A single glutamate, carried on a strand of an outer membrane beta-barrel, was the most distinctive feature of this binding site: two basic side chains of the starting binder reached it through salt bridges. Around it lay other acids, several tyrosines and a greasy stretch of valine, isoleucine and phenylalanine. The target was an outer membrane protein beta-barrel domain-containing protein from Campylobacterota, and the sequence used may be only one domain of it. Every verdict on binding here came from a computed estimate of the interface, and the structures were modelled too; nothing was measured.

The target sequence was: MVKKLGMVLLCTALGSSVYARDISESQKFIGVEVSITEVQGNQPSDTSHDQSYGLRVGAQNEKWRTMFTLNYFDSGEHNVEKLFLSVDYFFLKSDMMDNYALQPYLGVNVGYMNFESTGGIDASGFLYGAQAGVVIDVTDEVGFDVGYRYSLSSADELDHTGDVVFGINYQY

The binder was an 80-residue minibinder of three helices, and it began as: ETPKQKRRKKIMKAIIRFAKEFLRFIIEKLKKRPDNSPKIKIAIKITEALLKLLEVLEENIDSPKAVSIAAKAFVKVLNQ

Predicted structure:
Amino acid sequence: MVKKLGMVLLCTALGSSVYARDISESQKFIGVEVSITEVQGNQPSDTSHDQSYGLRVGAQNEKWRTMFTLNYFDSGEHNVEKLFLSVDYFFLKSDMMDNYALQPYLGVNVGYMNFESTGGIDASGFLYGAQAGVVIDVTDEVGFDVGYRYSLSSADELDHTGDVVFGINYQY
Amino acid sequence: ETPKQKRRKKIMKAIIRFAKEFLRFIIEKLKKRPDNSPKIKIAIKITEALLKLLEVLEENIDSPKAVSIAAKAFVKVLNQ
């Protein structure tokens, strides 16, 4: 409980500062994601790979993206329900391949998860980590996102998750 | 099935249903563009493949092979 509360307070402080700035200068979005996800439990053999699915909302401008993500993973061996708050920094901008706008990013994430394993493990805890990728603006309203999200877990039962993320955002 | 498994299926179905409607919306937005550029055609194809993946996944949600079947359907759409 104390670890959980400390993480929530830190995430709120970070999110509040970035949220206030990004909302005043930003384009909002709603999106979906499909991921290829590794879930690694606390033993080397307690691992699974499968698809995960998610919903995302947030705001972005030319330099920053703040995003809230709900992600669901179920491989038969593991089940992980994840909630993320993330902040990404767009550090380059270039046109490539038929005038696509490419916005590579680096970012951090914090979150909360529920983890379950067929071995009878059932735990919840915080996630924290980093991500990198590229946003591709196909139009002013439609952006694709291809990236990698890596998160460590505060729970002893889950070591980390890794997601190769394919997202589509509607920007307005 | 257990109450926990029932909740998980409800959550997954809801996410998939929303994602399917969202992808249909995106396809319509892309198809309404007046330019017939290669970037728009590629974006439509990728989005249609993802929509097919989710359709097959939903149809086979109780199968242990649902993901494999959905992945094959995705690749098939990309190759059309």
């Amino acid at each position: 409980m104390v670890k959980k509360l400390g993480m929530v307070l830190l995430c709120t402080a970070l999110g509040s500062s970035v949220y206030a700035r990004d909302i005043s200068e930003s384009q909002k979005f709603i999106g979906v994601e499909v991921s290829i996800t590794e879930v690694q439990g606390n033993q080397p053999s307690d691992t699974s790979h499968d698809q995960s699915y998610g919903l995302r909302v947030g705001a972005q401008n030319e330099k920053w993206r703040t995003m809230f993500t709900l992600n669901y993973f179920d491989s038969g061996e593991h089940n992980v329900e994840k909630l993320f708050l993330s902040v990404d920094y767009f550090f380059l901008k270039s046109d490539m391949m038929d005038n696509y706008a490419l916005q590579p990013y680096l970012g951090v994430n914090v979150g909360y998860m529920n983890f379950e394993s067929t071995g009878g493990i059932d735990a919840s805890g915080f996630l924290y980590g980093a991500q990198a990728g590229v946003v591709i603006d196909v139009t002013d309203e439609v952006g694709f996102d291809v990236g990698y999200r890596y998160s460590l877990s505060s729970a002893d039962e889950l070591d980390h998750t890794g997601d190769v993320v394919f997202g589509i955002n509607y920007q307005y | 099935e257990t109450p926990k498994q029932k909740r998980r299926k409800k959550i997954m179905k809801a996410i998939i249903r929303f994602a399917k409607e969202f992808l249909r919306f995106i396809i319509e937005k892309l198809k309404k563009r007046p330019d017939n550029s290669p970037k728009i055609k590629i974006a439509i194809k990728i989005t249609e493949a993802l929509l097919k993946l989710l359709e097959v996944l939903e149809e086979n949600i109780d199968s242990p092979k649902a993901v494999s079947i959905a992945a094959k359907a995705f690749v098939k759409v990309l190759n059309q």

The glutamate was Glu116 of the target, and the binder's Lys4 and Arg8 paired with it. Both sat on helix 1, which supplied most of the interface. Further along that helix, Phe18, Phe22 and Ile26 covered target residues such as Val32, Ile168 and Tyr170. Helix 2 added Ala43, Ile46 and Leu50 against Val138, Phe144 and Val34, while helix 3 made only a small contact, through Val67. This was the first parent sequence.

The first design carried one replacement, Arg33 to His, in the loop after helix 1. Arg33 had rested against the target's Thr139 and formed a salt bridge with Asp140. Assuming the binder acquired His33, the complex was predicted to be more stable, and the replacement was carried forward. His33 kept the Thr139 contact but gave up the salt bridge, and Lys4 lost its pairing with Glu116. The contacts therefore do not explain the gain.

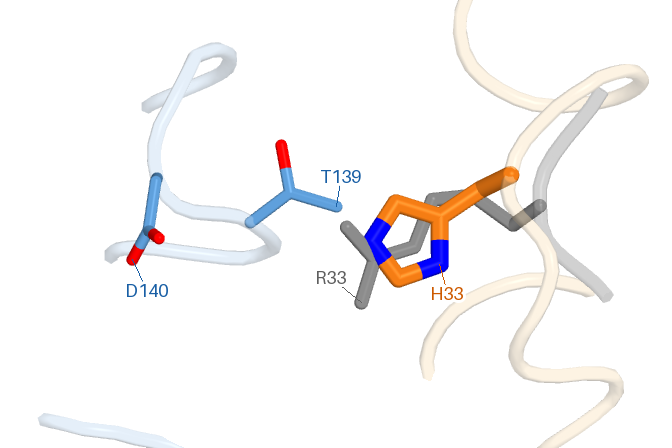
Close-up of Arg33 to His, with the old side chain in gray, the new one in orange, and target residues Thr139 and Asp140 in blue. Each close-up shows one of several predicted models, with close polar atoms joined by dashes; only those that persist from model to model count as bonds in the text.

The second design combined Lys4 to Arg on helix 1 with Leu57 to Arg on helix 2. In the parent sequence Lys4 paired with the target's Asp122, and Leu57 lay against Tyr53. With both replacements made, predicted binding went up by a large margin, and the pair joined the parent sequence. Arg4 formed salt bridges with both Glu116 and Asp122, while Arg57 hydrogen-bonded to Tyr53. Added positive charge near two acids probably helped, though the two replacements were never separated.

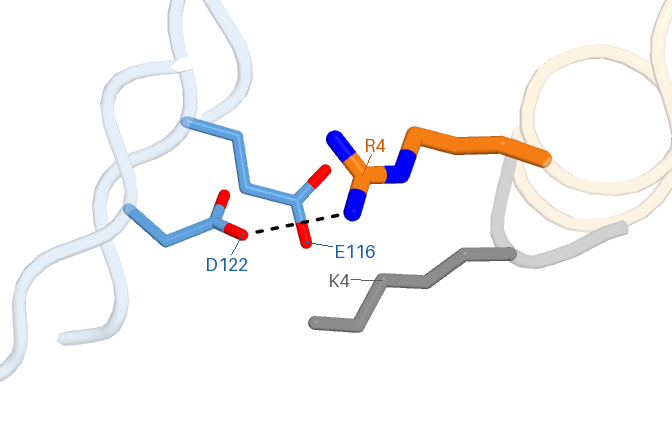
Close-up of Lys4 to Arg, with target residues Glu116 and Asp122.

Next came Ile26 to Glu together with Leu30 to Tyr, both on helix 1. Ile26 had packed against the target's Val142, Ile168 and Tyr170, and Leu30 against Val142. For this variant, the predicted binding affinity declined severely, so the parent sequence stood. Glu26 kept only Tyr170, while Tyr30 still met Val142; Leu50 also lost its contact with Val34. A likely reason is that a charged side chain was a poor substitute in this nonpolar patch, although Tyr30 may have contributed.

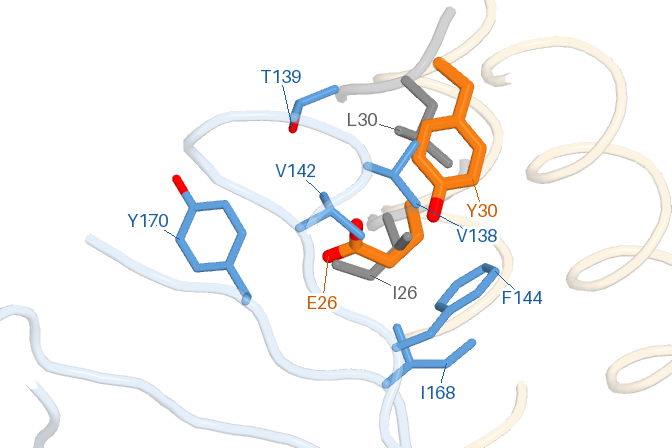
Close-up of Ile26 to Glu and Leu30 to Tyr, with target residues Val138, Thr139, Val142, Phe144, Ile168 and Tyr170.

Another design paired Arg8 to Lys with Phe22 to Tyr. Arg8 made a salt bridge with the target's Glu116, touched Asn79, and hydrogen-bonded to Tyr72 through its own backbone. Phe22 covered Ile30, Gly31, Val32, Ile168 and Tyr170. The model estimated that the pair diminished binding, and it was dropped. Yet Lys8 kept the backbone bond and formed salt bridges with both Glu81 and Glu116, and Tyr22 hydrogen-bonded to the backbone of Ile30, Ile168 and Tyr170. The contact list, richer than before, does not account for the loss.

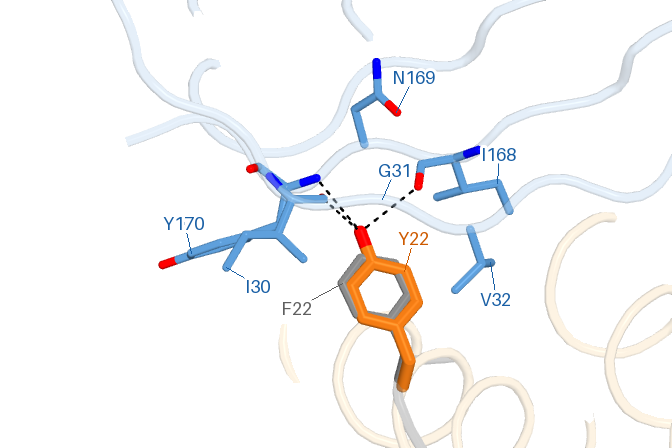
Close-up of Phe22 to Tyr, with target residues Ile30, Gly31, Val32, Ile168, Asn169 and Tyr170.

The following design joined Lys29 to Tyr, near the end of helix 1, with Ala43 to Lys on helix 2. Lys29 had formed a salt bridge with the target's Glu141 and leaned on Tyr170; Ala43 was a small side chain against Val138 and Phe144. With the parent sequence as the baseline, the pair was predicted to lower affinity for the target drastically, and it was set aside. Tyr29 hydrogen-bonded to Thr139 and Glu141 but left Tyr170. Lys43 still met Val138 and Phe144, where a charge in place of a small nonpolar group may have been costly. The pair leaves the blame unassigned.

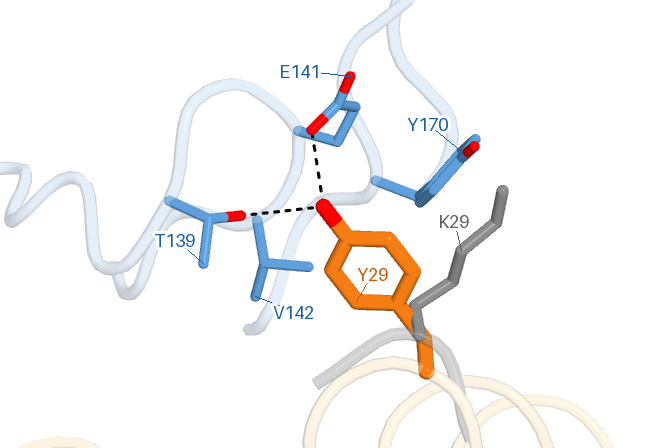
Close-up of Lys29 to Tyr, with target residues Thr139, Glu141, Val142 and Tyr170.

Ile16 to Trp and Phe22 to His were then tried together. Ile16 touched the target's Tyr53, and Phe22 held its five-residue patch around Val32. Assuming the binder acquired both, the complex was predicted to be about as stable as before, and the parent sequence was kept. Trp16 still met Tyr53. His22 retained Ile30, Gly31 and Val32 and hydrogen-bonded to the backbone of Ile168, which may have offset the packing lost there.

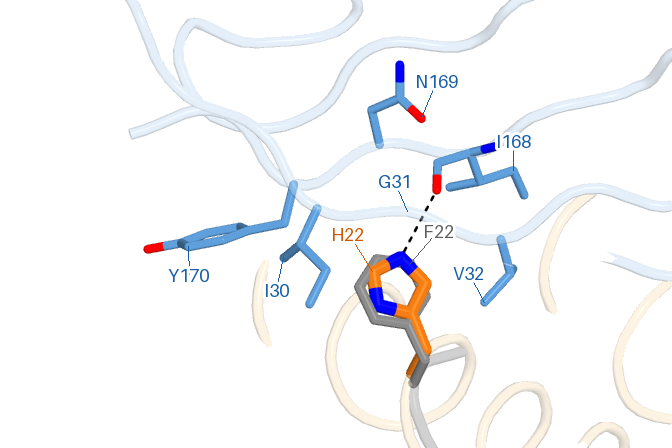
Close-up of Phe22 to His, with target residues Ile30, Gly31, Val32, Ile168, Asn169 and Tyr170.

The neighboring position changed next, in a design with Ile15 to Ala and Ile16 to Met. Ile15 had packed against the target's Tyr53 and Tyr72, and Ile16 against Tyr53. With these two replacements, predicted binding went down, and the parent sequence remained. Met16 kept its contact with Tyr53, but Ala15 held on to nothing lasting. The shorter side chain probably gave up useful nonpolar contact with the two tyrosines.

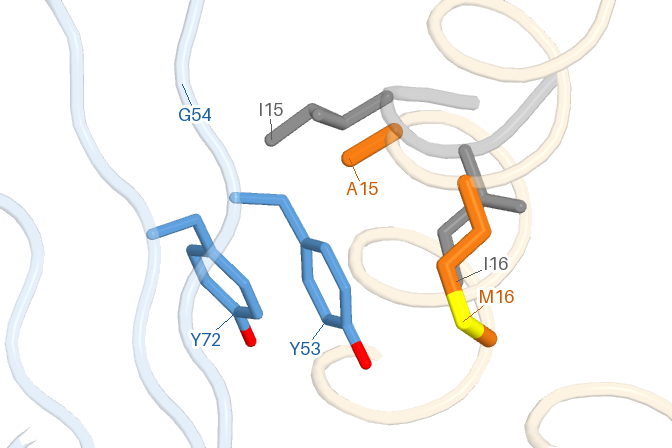
Close-up of Ile15 to Ala and Ile16 to Met, with target residues Tyr53, Gly54 and Tyr72.

Phe22 to Ile was then tested alone, exchanging an aromatic ring for a smaller nonpolar side chain over the target's Ile30, Gly31, Val32, Ile168 and Tyr170. For this variant, the predicted binding affinity held roughly steady, and the replacement was not adopted. Ile22 kept Ile30, Gly31 and Val32 but lost Ile168 and Tyr170, and Lys29 no longer paired with Glu141. Its remaining nonpolar contact was probably enough to compensate.

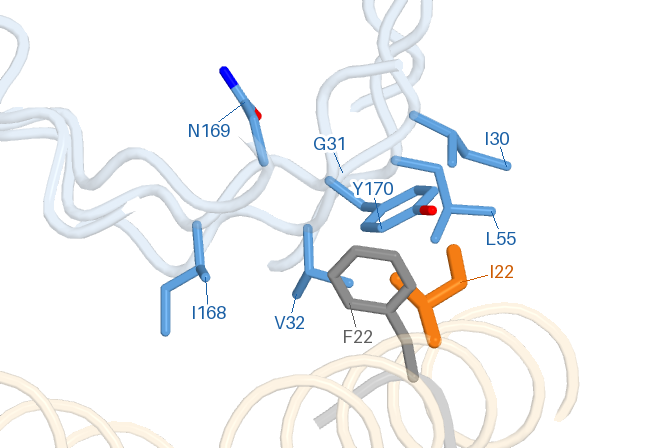
Close-up of Phe22 to Ile, with target residues Ile30, Gly31, Val32, Leu55, Ile168, Asn169 and Tyr170.

Met12 to Lys, again a single replacement, came at a helix 1 position that touched the target's Tyr53, Tyr72 and Asp74. The model estimated that it did not appreciably change binding, so Met12 stayed. Lys12 kept all three contacts and added a hydrogen bond to the backbone of Asp74. Its long side chain could evidently replace the methionine's contacts, but the extra bond brought no predicted benefit.

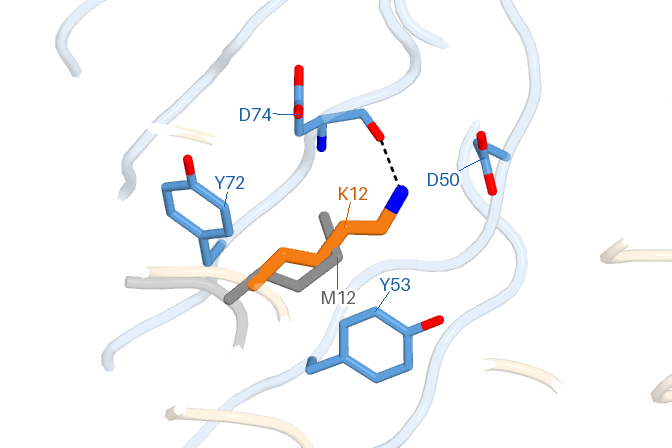
Close-up of Met12 to Lys, with target residues Asp50, Tyr53, Tyr72 and Asp74.

Ala19 to Trp put the largest natural side chain where a very small one had touched the target's Val32. With the parent sequence as the baseline, this replacement was predicted to lower affinity for the target, and it was rejected. Trp19 reached Val32, Glu33, Val34 and Tyr53 and hydrogen-bonded to the backbone of Glu33. Elsewhere, however, Arg8 lost its backbone bond to Tyr72, Ile16 lost Tyr53 and Phe22 lost Ile30. The bulk probably disturbed neighbors that had been well placed.

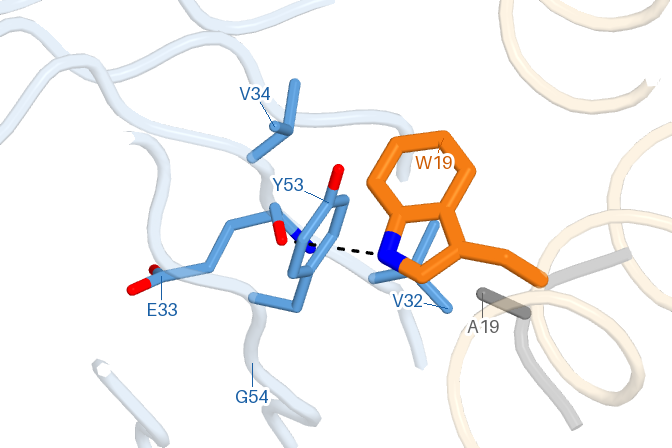
Close-up of Ala19 to Trp, with target residues Val32, Glu33, Val34, Tyr53 and Gly54.

Two phenylalanines were replaced at once in the design with Phe18 to Ile and Phe22 to Ile. Phe18 had touched the target's Val32 and Leu55, and Phe22 its usual patch. Assuming the binder acquired both, the complex was predicted to be about as stable as before; neither was carried forward. Ile18 kept Leu55, Ile22 kept Ile30, Gly31 and Val32, and Ile15 gained Leu70. Retained nonpolar character is the likeliest reason that two lost rings cost so little.

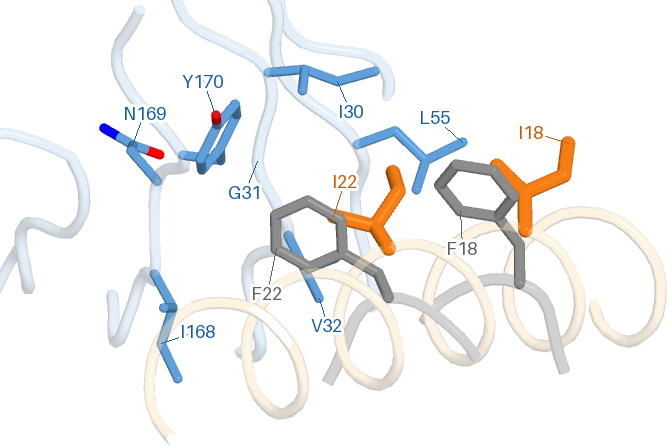
Close-up of Phe18 to Ile and Phe22 to Ile, with target residues Ile30, Gly31, Val32, Leu55, Ile168, Asn169 and Tyr170.

Phe25 to Leu stood alone in its design. Phe25 touched only Tyr170 of the target. With Leu25, predicted binding stayed put, and the parent sequence was unchanged. The leucine made no lasting contact with the target, which suggests that the original meeting of two aromatic rings contributed little.

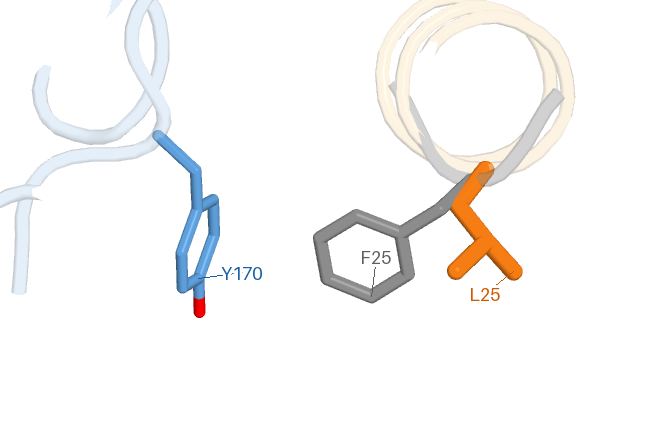
Close-up of Phe25 to Leu, with target residue Tyr170.

Arg4 to Tyr and Lys29 to Val removed two positive charges together. Arg4 formed salt bridges with the target's Glu116 and Asp122, and Lys29 paired with Glu141 and leaned on Tyr170. For this variant, the predicted binding affinity held about steady, and the parent sequence was retained. Tyr4 found no lasting contact, Val29 still touched Glu141 and Tyr170, and Arg8 exchanged its salt bridge with Glu116 for a hydrogen bond to the backbone of Gly76. The contacts give no clear reason why so many lost charge pairs went unpunished.

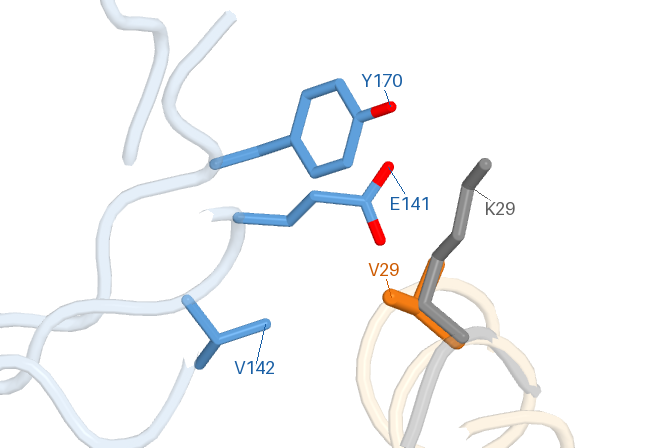
Close-up of Lys29 to Val, with target residues Glu141, Val142 and Tyr170.

Arg4 to Tyr returned, now alongside Lys39 to Ile on helix 2. Lys39 had hydrogen-bonded to the backbone of the target's Asn99 and Val138 and packed against both, as well as Tyr100. The model estimated that this pair diminished binding, and it was discarded. Tyr4 only grazed Glu116; Ile39 kept Tyr100 and Val138 but could not make the hydrogen bonds. That loss may have contributed, though the pair does not isolate it.

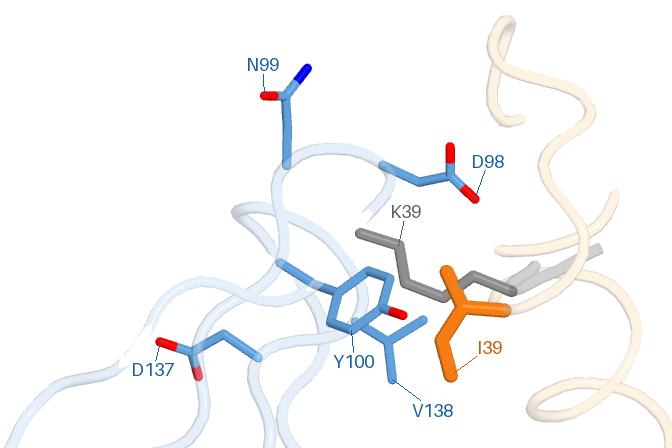
Close-up of Lys39 to Ile, with target residues Asp98, Asn99, Tyr100, Asp137 and Val138.

Ile16 to Glu and Phe22 to Leu formed the next pair. Ile16 met the target's Tyr53, and Phe22 covered the strand residues around Val32. With the parent sequence as the baseline, the two were predicted to lower affinity for the target by a large amount, and they were dropped. Glu16 still touched Tyr53, and Leu22 kept Ile30, Gly31 and Val32. Arg4 lost its salt bridge with Glu116, and Arg8 its backbone bond to Tyr72. A negative charge in place of a nonpolar side chain is the likelier culprit, but Leu22 was never tested alone.

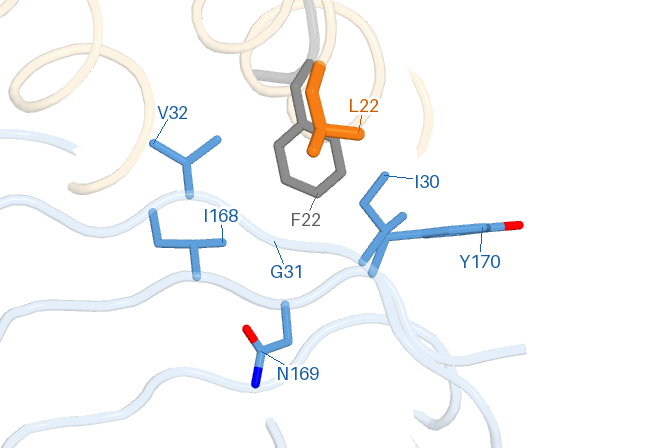
Close-up of Phe22 to Leu, with target residues Ile30, Gly31, Val32, Ile168, Asn169 and Tyr170.

Lys39 to Ser then tested that helix 2 position by itself, where the lysine had bonded to the backbone of the target's Asn99 and Val138. Assuming the binder acquired Ser39, the complex was predicted to be about as stable as before, and Lys39 was kept. Ser39 touched only Tyr100. The lysine's hydrogen bonds therefore seemed to add little overall.

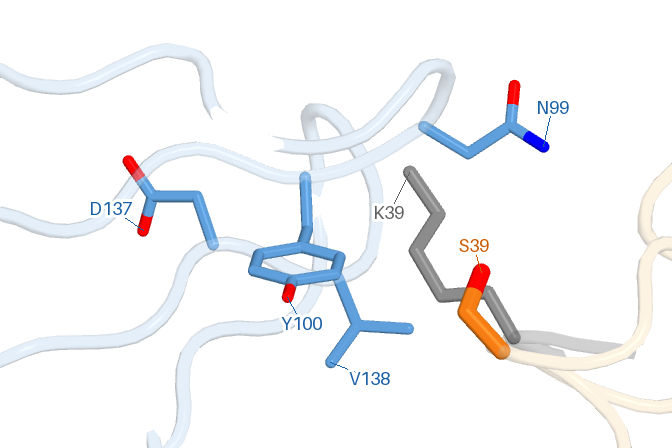
Close-up of Lys39 to Ser, with target residues Asn99, Tyr100, Asp137 and Val138.

Arg8 to Thr was combined with Phe22 to Asn. Arg8 paired with the target's Glu116, touched Asn79 and bonded to Tyr72 through its backbone; Phe22 held its broad nonpolar patch. With both replacements, predicted binding went down steeply, and the parent sequence stood. Thr8 touched only Tyr72, Asn22 only Val32, and Phe18 lost Val32 as well. Losing a positive charge near Glu116 and nonpolar surface near Val32 probably both hurt, in unknown proportion.

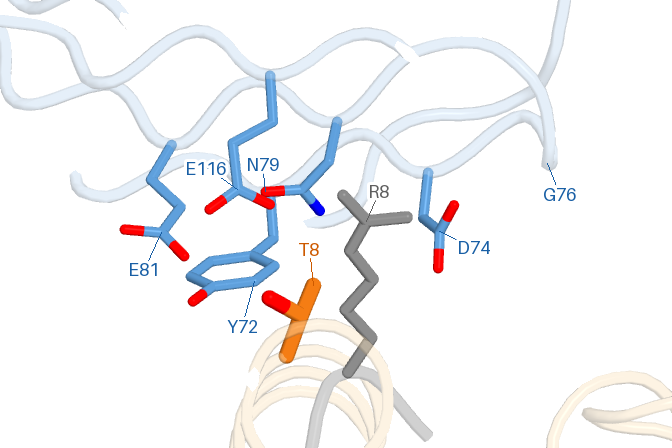
Close-up of Arg8 to Thr, with target residues Tyr72, Asp74, Gly76, Asn79, Glu81 and Glu116.

Ile11 to Arg on helix 1 was paired with Val67 to Ser on helix 3. Ile11 had packed against the target's Tyr72, and Val67 against Gln51. For this variant, the predicted binding affinity improved, and both replacements entered the parent sequence. Arg11 kept Tyr72 and formed a salt bridge with Glu81. Ser67 hydrogen-bonded to Asp50 and, through its backbone, to Gln51. New polar partners at both sites offer a plausible reason, but the shares remain unknown.

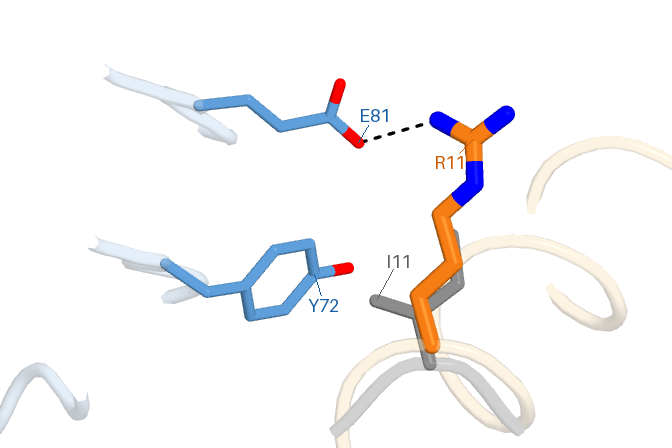
Close-up of Ile11 to Arg, with target residues Tyr72 and Glu81.

That last design was the best overall, predicted to bind far better than the starting binder. It carried Lys4 to Arg, Ile11 to Arg, Arg33 to His, Leu57 to Arg and Val67 to Ser. Its sequence was: ETPRQKRRKKRMKAIIRFAKEFLRFIIEKLKKHPDNSPKIKIAIKITEALLKLLEVREENIDSPKASSIAAKAFVKVLNQ

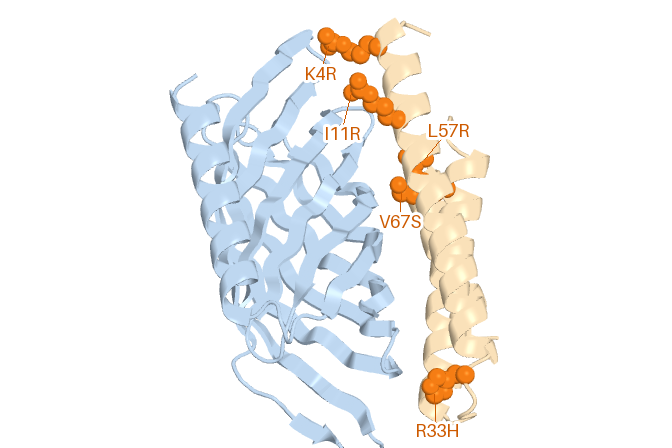
The whole final complex, with the target in pale blue, the binder in pale orange, and the side chains that differ from the start as orange spheres.

Taken together, the predictions favor a binder whose first helix matches the two characters of this target. Toward the acids Glu81, Glu116 and Asp122, they favor basic side chains at positions 4, 8 and 11. The support is suggestive rather than strict: Arg4 and Arg11 each arrived with a partner, Tyr4 was tolerated in one pair, and both replacements of Arg8 were tested beside a change at Phe22.

Over Val32, Val142, Ile168 and Tyr170, the predictions favor nonpolar side chains at positions 18, 22 and 26. Shape mattered less than might be expected, since isoleucine served at 22 alone and at 18 and 22 together. Even histidine passed at 22 beside Trp16, whereas the pairs containing Tyr22, Leu22 or Asn22 did worse. Near Tyr53 and Tyr72, a substantial nonpolar side chain at 15 looks useful, and position 16 accepted tryptophan in one pair.

The clearest warning concerns position 19, where tryptophan alone was unfavorable and a small residue is the safer choice. Acids at 16 and 26 are best avoided, as is lysine at 43, although each appeared only within a losing pair. Positions 12, 25 and 39 tolerated the single replacements tried and look like places for other needs, with some caution about isoleucine at 39. Histidine at 33 was favored on its own, for reasons the contacts leave open, while the polar replacements at 57 and 67 remain promising but were never isolated.